# Minibinder mutants against an Rrf2 family transcriptional regulator

The target is an Rrf2 family transcriptional regulator from Eubacteriales.

Target sequence: MQLTMTTDYALRCMLYLAGKEGLSSSTEIGEAVGLNKIFVQKVLRILRDAGLVTSTHGVTGGYRLAKRAKEIVLLDIILLFEKTMKINRCLEPDGLCKRNEACPMHVYYEELQMTLESFFGRDTLQDVIDYGKNKKRKGMIILEKE

Starting binder: DSEFQRYVRRRRPRTMRGLRRLSHKIYEYMRENPDASDEEKRFLRARYRELMRQMQENARSGRGRDDEGEEDEEDQ

Modelled complex:
């Protein structure tokens, strides 16, 4: 499955906010991530309602993360914006395929699905920031833990 | 019933952190125990899917936030 454009841009807005001190306006965020203001405001409203960002009203108002970047797990953002993360239709609750535990491909896809979800559940916004600044951090952790 | 299956049956996490932690434990156990019985695998997969569903509901509603002071039960 390909992540939607909305999810991708939500992640980019969150990463931008993670690097800022103080408040950022929707205009400032939109310019930084390459999005028009209306779309940014839609994304930020969803993030605020989910408790991931906070807003302050007024002319000097804006947005900031509701908690530290190291406390915000990527999976939580993805689950908020994606209707489904299923990589195949047979994994959907209302799936058209009536085969379940008897189908080898269903079992295979389910294991892959769990691996994907576990991957997104490991990393925080801070982990992504750290990886971007120094590509060796996550790579070294994957190779060996001291 | 395996010891892990009983552990999973007793756990009722309510925060996103608790839900993620239990779902990850189920994932790791199943990866490390490919020869577990079909009955145990079926139970663990069902529990895992329910945890994921609950996480998505919590994400969309804002419930079960890690900083709300709600405490997941930990067996001693």
């Amino acid at each position: 499955m390909q992540l939607t454009m909305t999810t991708d841009y939500a992640l980019r807005c969150m990463l931008y906010l993670a690097g800022k001190e103080g408040l950022s306006s929707s205009t400032e965020i939109g310019e930084a991530v390459g999005l028009n203001k209306i779309f940014v405001q839609k994304v930020l409203r969803i993030l605020r309602d989910a408790g991931l960002v906070t807003s302050t009203h007024g002319v000097t108002g804006g947005y900031r993360l509701a908690k530290r970047a190291k406390e915000i797990v990527l999976l939580d953002i993805i689950l908020l914006f994606e209707k489904t993360m299923k990589i195949n239709r047979c994994l959907e609750p209302d799936g058209l395929c009536k085969r379940n535990e008897a189908c080898p491909m269903h079992v295979y896809y389910e294991e892959l699905q769990m691996t994907l979800e576990s991957f997104f559940g490991r990393d925080t916004l801070q982990d992504v920031i750290d990886y971007g600044k120094n590509k060796k951090r996550k790579g070294m952790i994957i190779l060996e833990k001291e | 019933d395996s010891e892990f299956q009983r552990y999973v049956r007793r756990r009722r996490p309510r925060t996103m952190r608790g839900l993620r932690r239990l779902s990850h434990k189920i994932y790791e156990y199943m990866r490390e125990n490919p020869d577990a019985s079909d009955e145990e695998k079926r139970f663990l997969r069902a529990r895992y899917r329910e945890l994921m569903r609950q996480m998505q509901e919590n994400a969309r509603s804002g419930r079960g936030r890690d900083d709300e002071g709600e405490e997941d039960e930990e067996d001693q």

Every structure and binding outcome here was computed, and none was measured.

## R20L, R49H, Q56I

For R20L, R49H and Q56I, the model expected binding to fall sharply. In the starting binder, R20 on helix 2 formed a salt bridge with target D76. On helix 3, R49 paired with target E110, and Q56 hydrogen-bonded to the backbone of target L79 and E82. The mutant could not be placed reliably, perhaps because it weakened three polar anchors at once. The starting binder remained the parent.

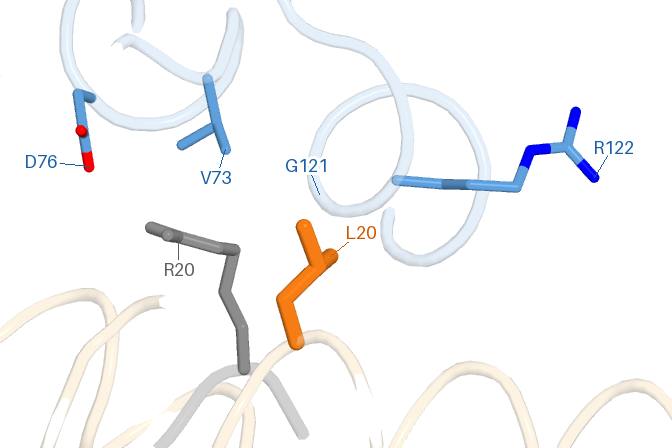
R20L near target V73, D76, G121 and R122, with the old side chain gray, the new one orange and target residues blue. The close-ups each come from a single predicted structure, whose polar contacts are dashed; the text follows the consensus of the predictions, so the two can differ.

## R20I, Y48L, R60M

The R20I, Y48L and R60M mutant was predicted to underperform the parent by a wide margin. Y48 on helix 3 had lain against target M114 and hydrogen-bonded to E117, while R60 bonded to the target's E82 backbone. None of the three hydrophobic replacements could reproduce those bonds or the D76 salt bridge, which may explain why no dependable complex emerged.

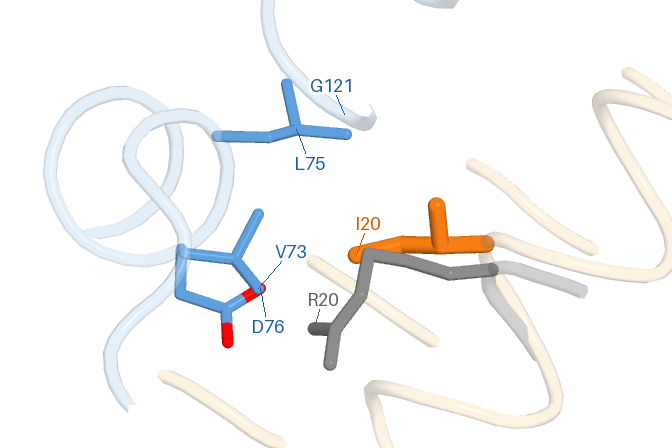
R20I overlaid on the parent's pose, beside target V73, L75, D76 and G121.

## M30Y, Q56K, R65F

With M30Y, Q56K and R65F installed, the design was predicted to be a superior binder. On helix 2, M30 had only grazed target M114, whereas Y30 rested against it and hydrogen-bonded to E111. K56 kept contact with target L79 and bonded to the K83 backbone. In the loop after helix 3, F65 settled against target A50, L52 and D76, where R65 had made little contact.

The two aromatic rings plausibly covered underused surface, though no mutation was tested alone. This mutant became the parent.

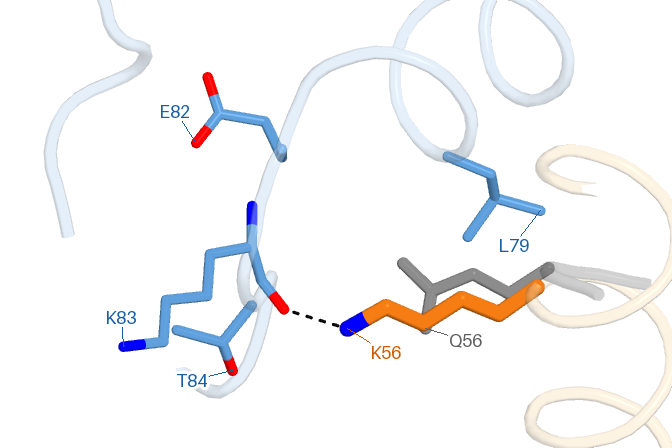
Q56K with target L79, E82, K83 and T84.

## E28A, R60S, D67N

For the E28A, R60S and D67N mutant, predicted affinity held about steady. A28 lost a faint contact with target R122, S60 gave up arginine's bonds to the target backbone at L79 and E82, and loop residue N67 lost a salt bridge to target K67. Binder K56 picked up a bond to the E82 backbone, possibly compensating. The lost contacts appeared dispensable here, but the parent was kept.

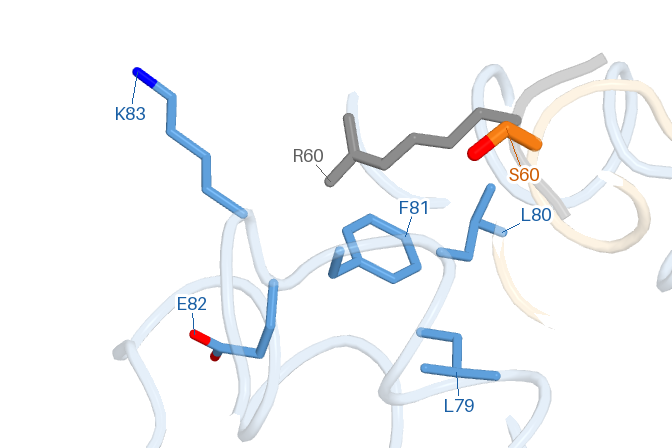
R60S with target L79, L80, F81, E82 and K83.

## Y7S, Y48W, G64A

The model expected binding to fall with Y7S, Y48W and G64A. W48 still lay on target M114, but traded tyrosine's hydrogen bonds to M114 and S118 for one to E117. Binder positions 7 (helix 1) and 64 (loop) had no lasting target contact before or after. The contacts did not clearly explain the decline, and an effect of Y7S on the binder's own fold was possible. The mutations were dropped.

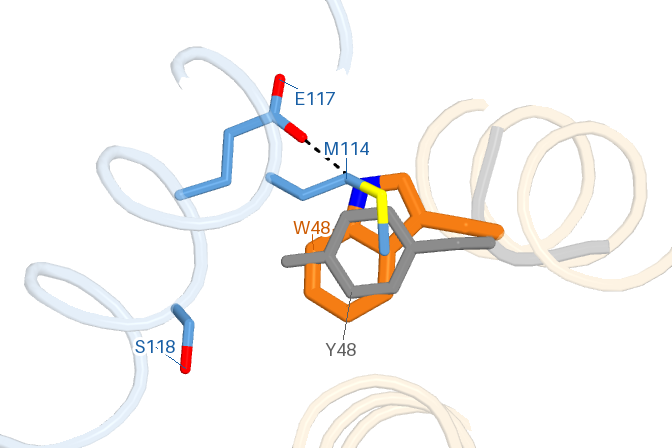
Y48W with target M114, E117 and S118.

## H24D, A59M, G64A

Against the parent, H24D, A59M and G64A together came out ahead in predicted binding. A59 on helix 3 had scarcely reached the target, while the longer M59 lay against target L52, D76 and L80. Loop residue A64 brushed target A50. On helix 2, D24 lost histidine's contacts with target G121 and R122.

Filling the space by the two leucines with a flexible, nonpolar side chain was a likely but unisolated source of the gain. All three mutations were carried forward.

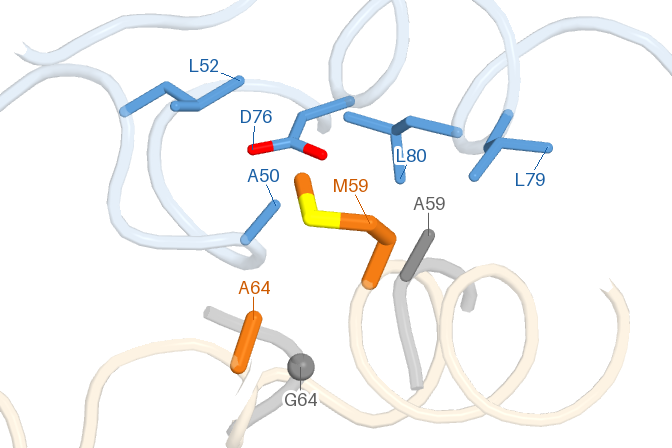
A59M and G64A with target A50, L52, D76, L79 and L80.

## R20H, F43A, Y48W

Carrying R20H, F43A and Y48W, the design was predicted to be a far inferior binder, and it was set aside. The mutations replaced the arginine paired with target D76 and the tyrosine on target M114, and no trustworthy pose was found. F43 had no regular target contact, but removing a large ring from helix 3 could have loosened the binder's fold. This mutant alone could not separate those explanations.

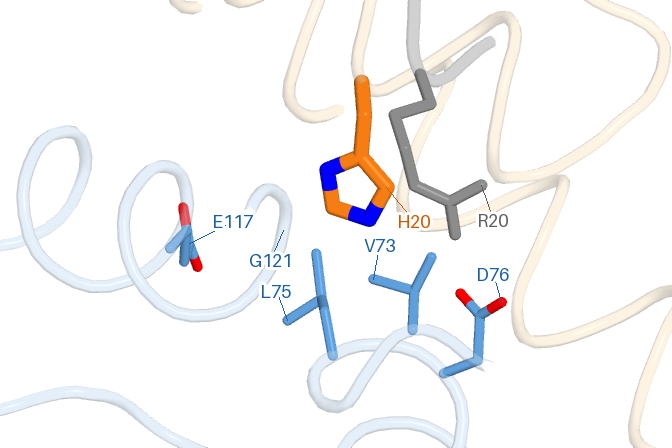
R20H overlaid on the parent's pose, beside target V73, L75, D76, E117 and G121.

## R42Q, Y48F, M59R

Predicted affinity declined steeply for R42Q, Y48F and M59R, leaving the parent in place. R42 on helix 3 had touched target E101. F48 lacked the hydroxyl that gave tyrosine its hydrogen-bonding ability, and R59 introduced a charge where methionine had met target L52 and L80. Either change could have contributed, but the binding mode was too uncertain to tell.

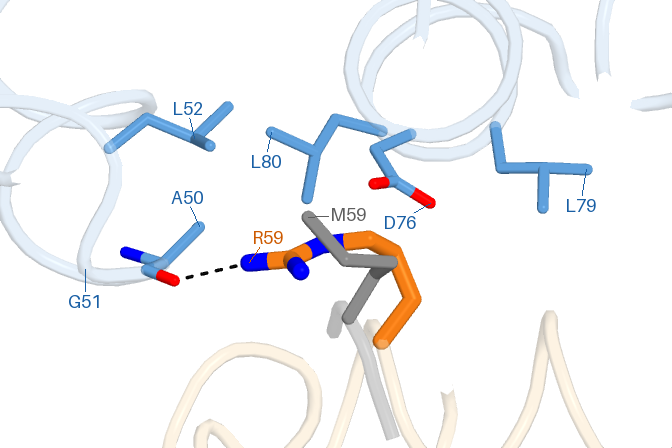
M59R with target A50, G51, L52, D76, L79 and L80.

## R42M, R45E, M55A

For R42M, R45E and M55A, the model expected a large drop in binding. R45 on helix 3 had stretched across target V107 and M114 and formed a salt bridge with E110. Glutamate there would probably be repelled, and R42M removed another positive charge near target E101. M55A shortened a side chain that only skimmed target L75, D76 and L79. The mutant had no reliable docking position and was discarded.

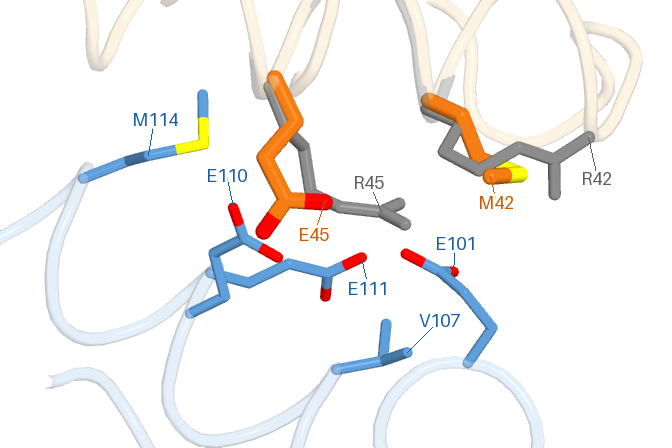
R45E and R42M overlaid on the parent's pose, beside target E101, V107, E110, E111 and M114.

## R20W, Y48L, E68D

The R20W, Y48L and E68D mutant was predicted to trail the parent badly and was not kept. W20 put a bulky, neutral ring in place of the charge facing target D76, and L48 offered neither a ring nor a hydrogen bond near target M114. D68 shortened the loop residue paired with target K67. The first two changes seemed the likelier causes, though the model gave no firm pose to check.

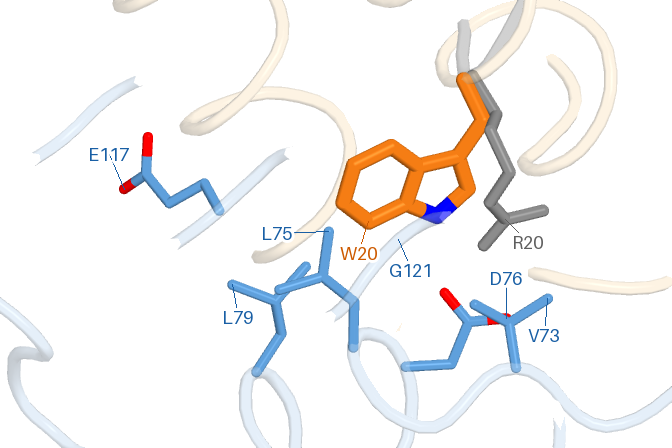
R20W overlaid on the parent's pose, beside target V73, L75, D76, L79, E117 and G121.

## Y30L, F65Y, E68W

With Y30L, F65Y and E68W in place, the design was modelled as an inferior binder. L30 still touched target M114 but lost E111, and W68 lost the salt bridge to target K67. Y65 retained phenylalanine's contacts and added a hydrogen bond to target D76. That gain apparently did not offset the losses, which included some contact between binder R45 and target M114. The parent stayed.

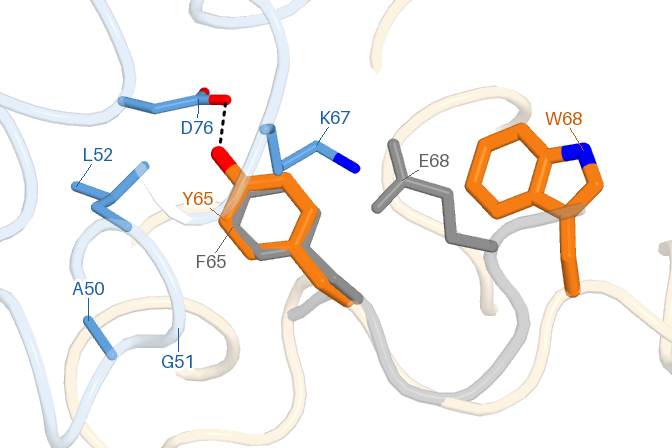
F65Y and E68W with target A50, G51, L52, K67 and D76.

## M52Q, K56L, E68Q

For the M52Q, K56L and E68Q mutant, computed affinity declined sharply. M52 on helix 3 had leaned on target E117, K56 had bonded to the target backbone at E82 and K83, and E68 had paired with target K67. Leucine could not make those backbone bonds, and glutamine could not form a salt bridge. These losses may have combined to leave the complex poorly defined, and the mutations were dropped.

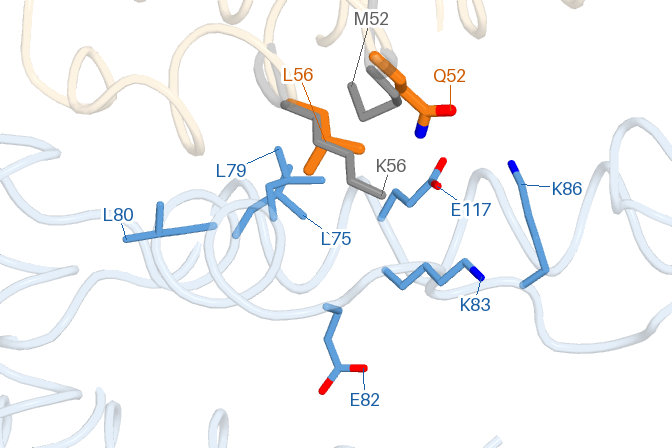
K56L and M52Q overlaid on the parent's pose, beside target L75, L79, L80, E82, K83, K86 and E117.

## R20W, M52R, R60I

The model expected far weaker binding with R20W, M52R and R60I, so the parent was retained. The mutations removed the salt bridge to target D76 and the side chain bonding to the target backbone at L80 and E82. R52 might have paired with target E117, but no credible pose supported this. Serine had been tolerated at binder position 60, so losing that arginine was probably not the whole explanation.

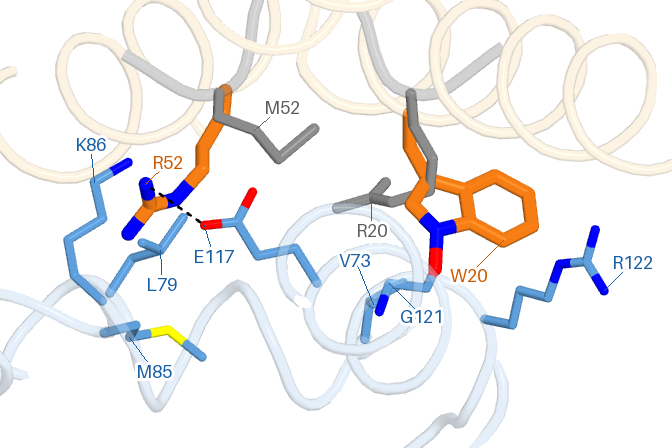
R20W and M52R with target V73, L79, M85, K86, E117, G121 and R122.

## Y30F, R45Y, Y48I

Y30F, R45Y and Y48I were predicted to underperform the parent heavily and were not adopted. All three positions surrounded target M114. The new side chains could still offer nonpolar surface, but gave up the hydrogen bond to target E111, the salt bridge to E110 and the bonds to the M114 and S118 backbone. The model could not settle on a complex, suggesting that this patch needed polar partners too.

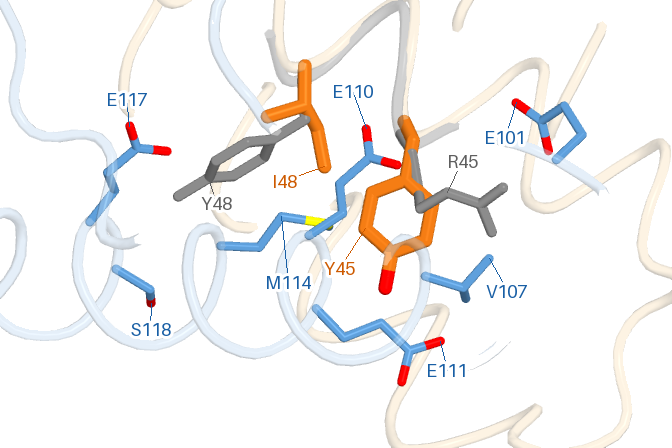
R45Y and Y48I overlaid on the parent's pose, beside target E101, V107, E110, E111, M114, E117 and S118.

## R20H, S23A, Y48W

With R20H, S23A and Y48W installed, the design was predicted to be a superior binder, and it became the parent. H20 replaced the salt bridge to target D76 with a hydrogen bond and nestled against V73 and L75. W48 covered target M114, E117 and S118 and hydrogen-bonded to E117. Position 23 on helix 2 had no persistent target contact either way, though alanine generally favors a helix more than serine.

The earlier R20H and Y48W mutant shared this one's parent but carried F43A instead of S23A. The contrast suggested that losing F43 was harmful, that A23 helped, or both.

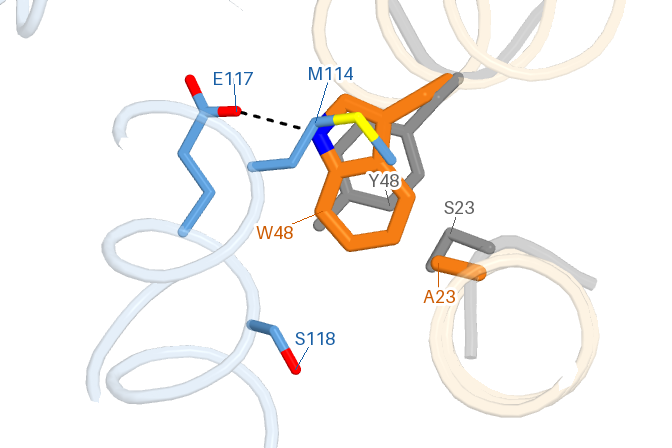
Y48W and S23A with target M114, E117 and S118.

## Y27E, R49K, K56Y

For Y27E, R49K and K56Y, predicted affinity declined greatly, and the parent was kept. Y27 on helix 2 had spanned target M114, T115 and S118 and hydrogen-bonded to T115. Glutamate removed that ring and added negative charge near an acidic helix. K49 preserved the charge facing target E110, while Y56 put a rigid ring where lysine had reached the target backbone. With no convincing pose, the cause stayed uncertain.

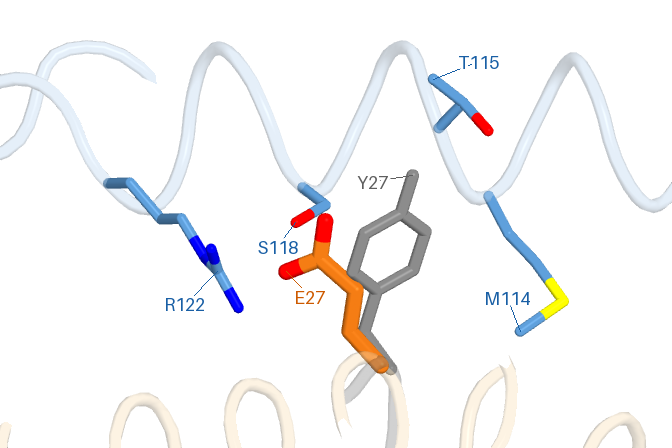
Y27E overlaid on the parent's pose, beside target M114, T115, S118 and R122.

## Final design and target preferences

The best design was the R20H, S23A and Y48W mutant, which also inherited H24D, M30Y, Q56K, A59M, G64A and R65F. It was predicted to bind far better than the starting binder, with a confidently modelled interface.

Final binder: DSEFQRYVRRRRPRTMRGLHRLADKIYEYYRENPDASDEEKRFLRARWRELMRQMKENMRSGRAFDDEGEEDEEDQ

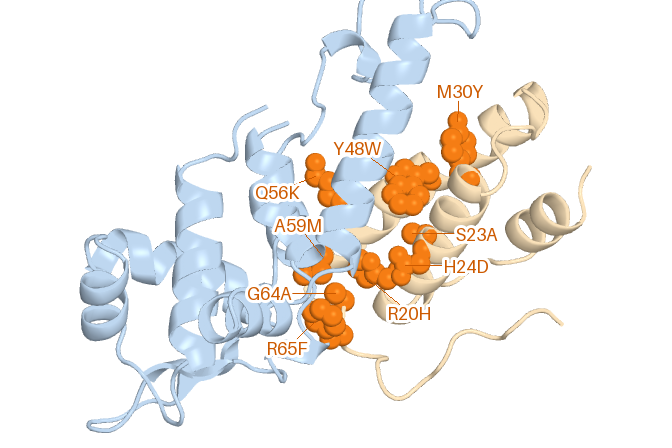
The final complex, with the target pale blue, the binder pale orange and side chains that differ from the start as orange spheres.

Around target M114, the predictions favored aromatic side chains that also hydrogen-bond: binder Y27 to T115, Y30 to E111 and W48 to E117. Binder R45 and R49 supplied positive charge for target E110. Facing target D76, binder position 20 suited a polar donor, arginine or histidine.

Near the target's leucines, the predictions favored nonpolar contact from binder M52, M55, M59 and F65, with K56 reaching the target backbone at E82 and K83. In the final model, binder D24 and E28 paired with target R122, and E68 with target K67. Binder E28 and R60 had appeared replaceable.

Because mutations came in threes, the cautions remained inferences. The predictions disfavored mutants with leucine, isoleucine or tryptophan at binder position 20, no hydrogen-bond donor at 30 or 48, an acid at 27 or 45, a hydrophobic or aromatic residue at 56, or arginine at 59. They also argued for keeping binder Y7 and F43, although neither held a lasting target contact.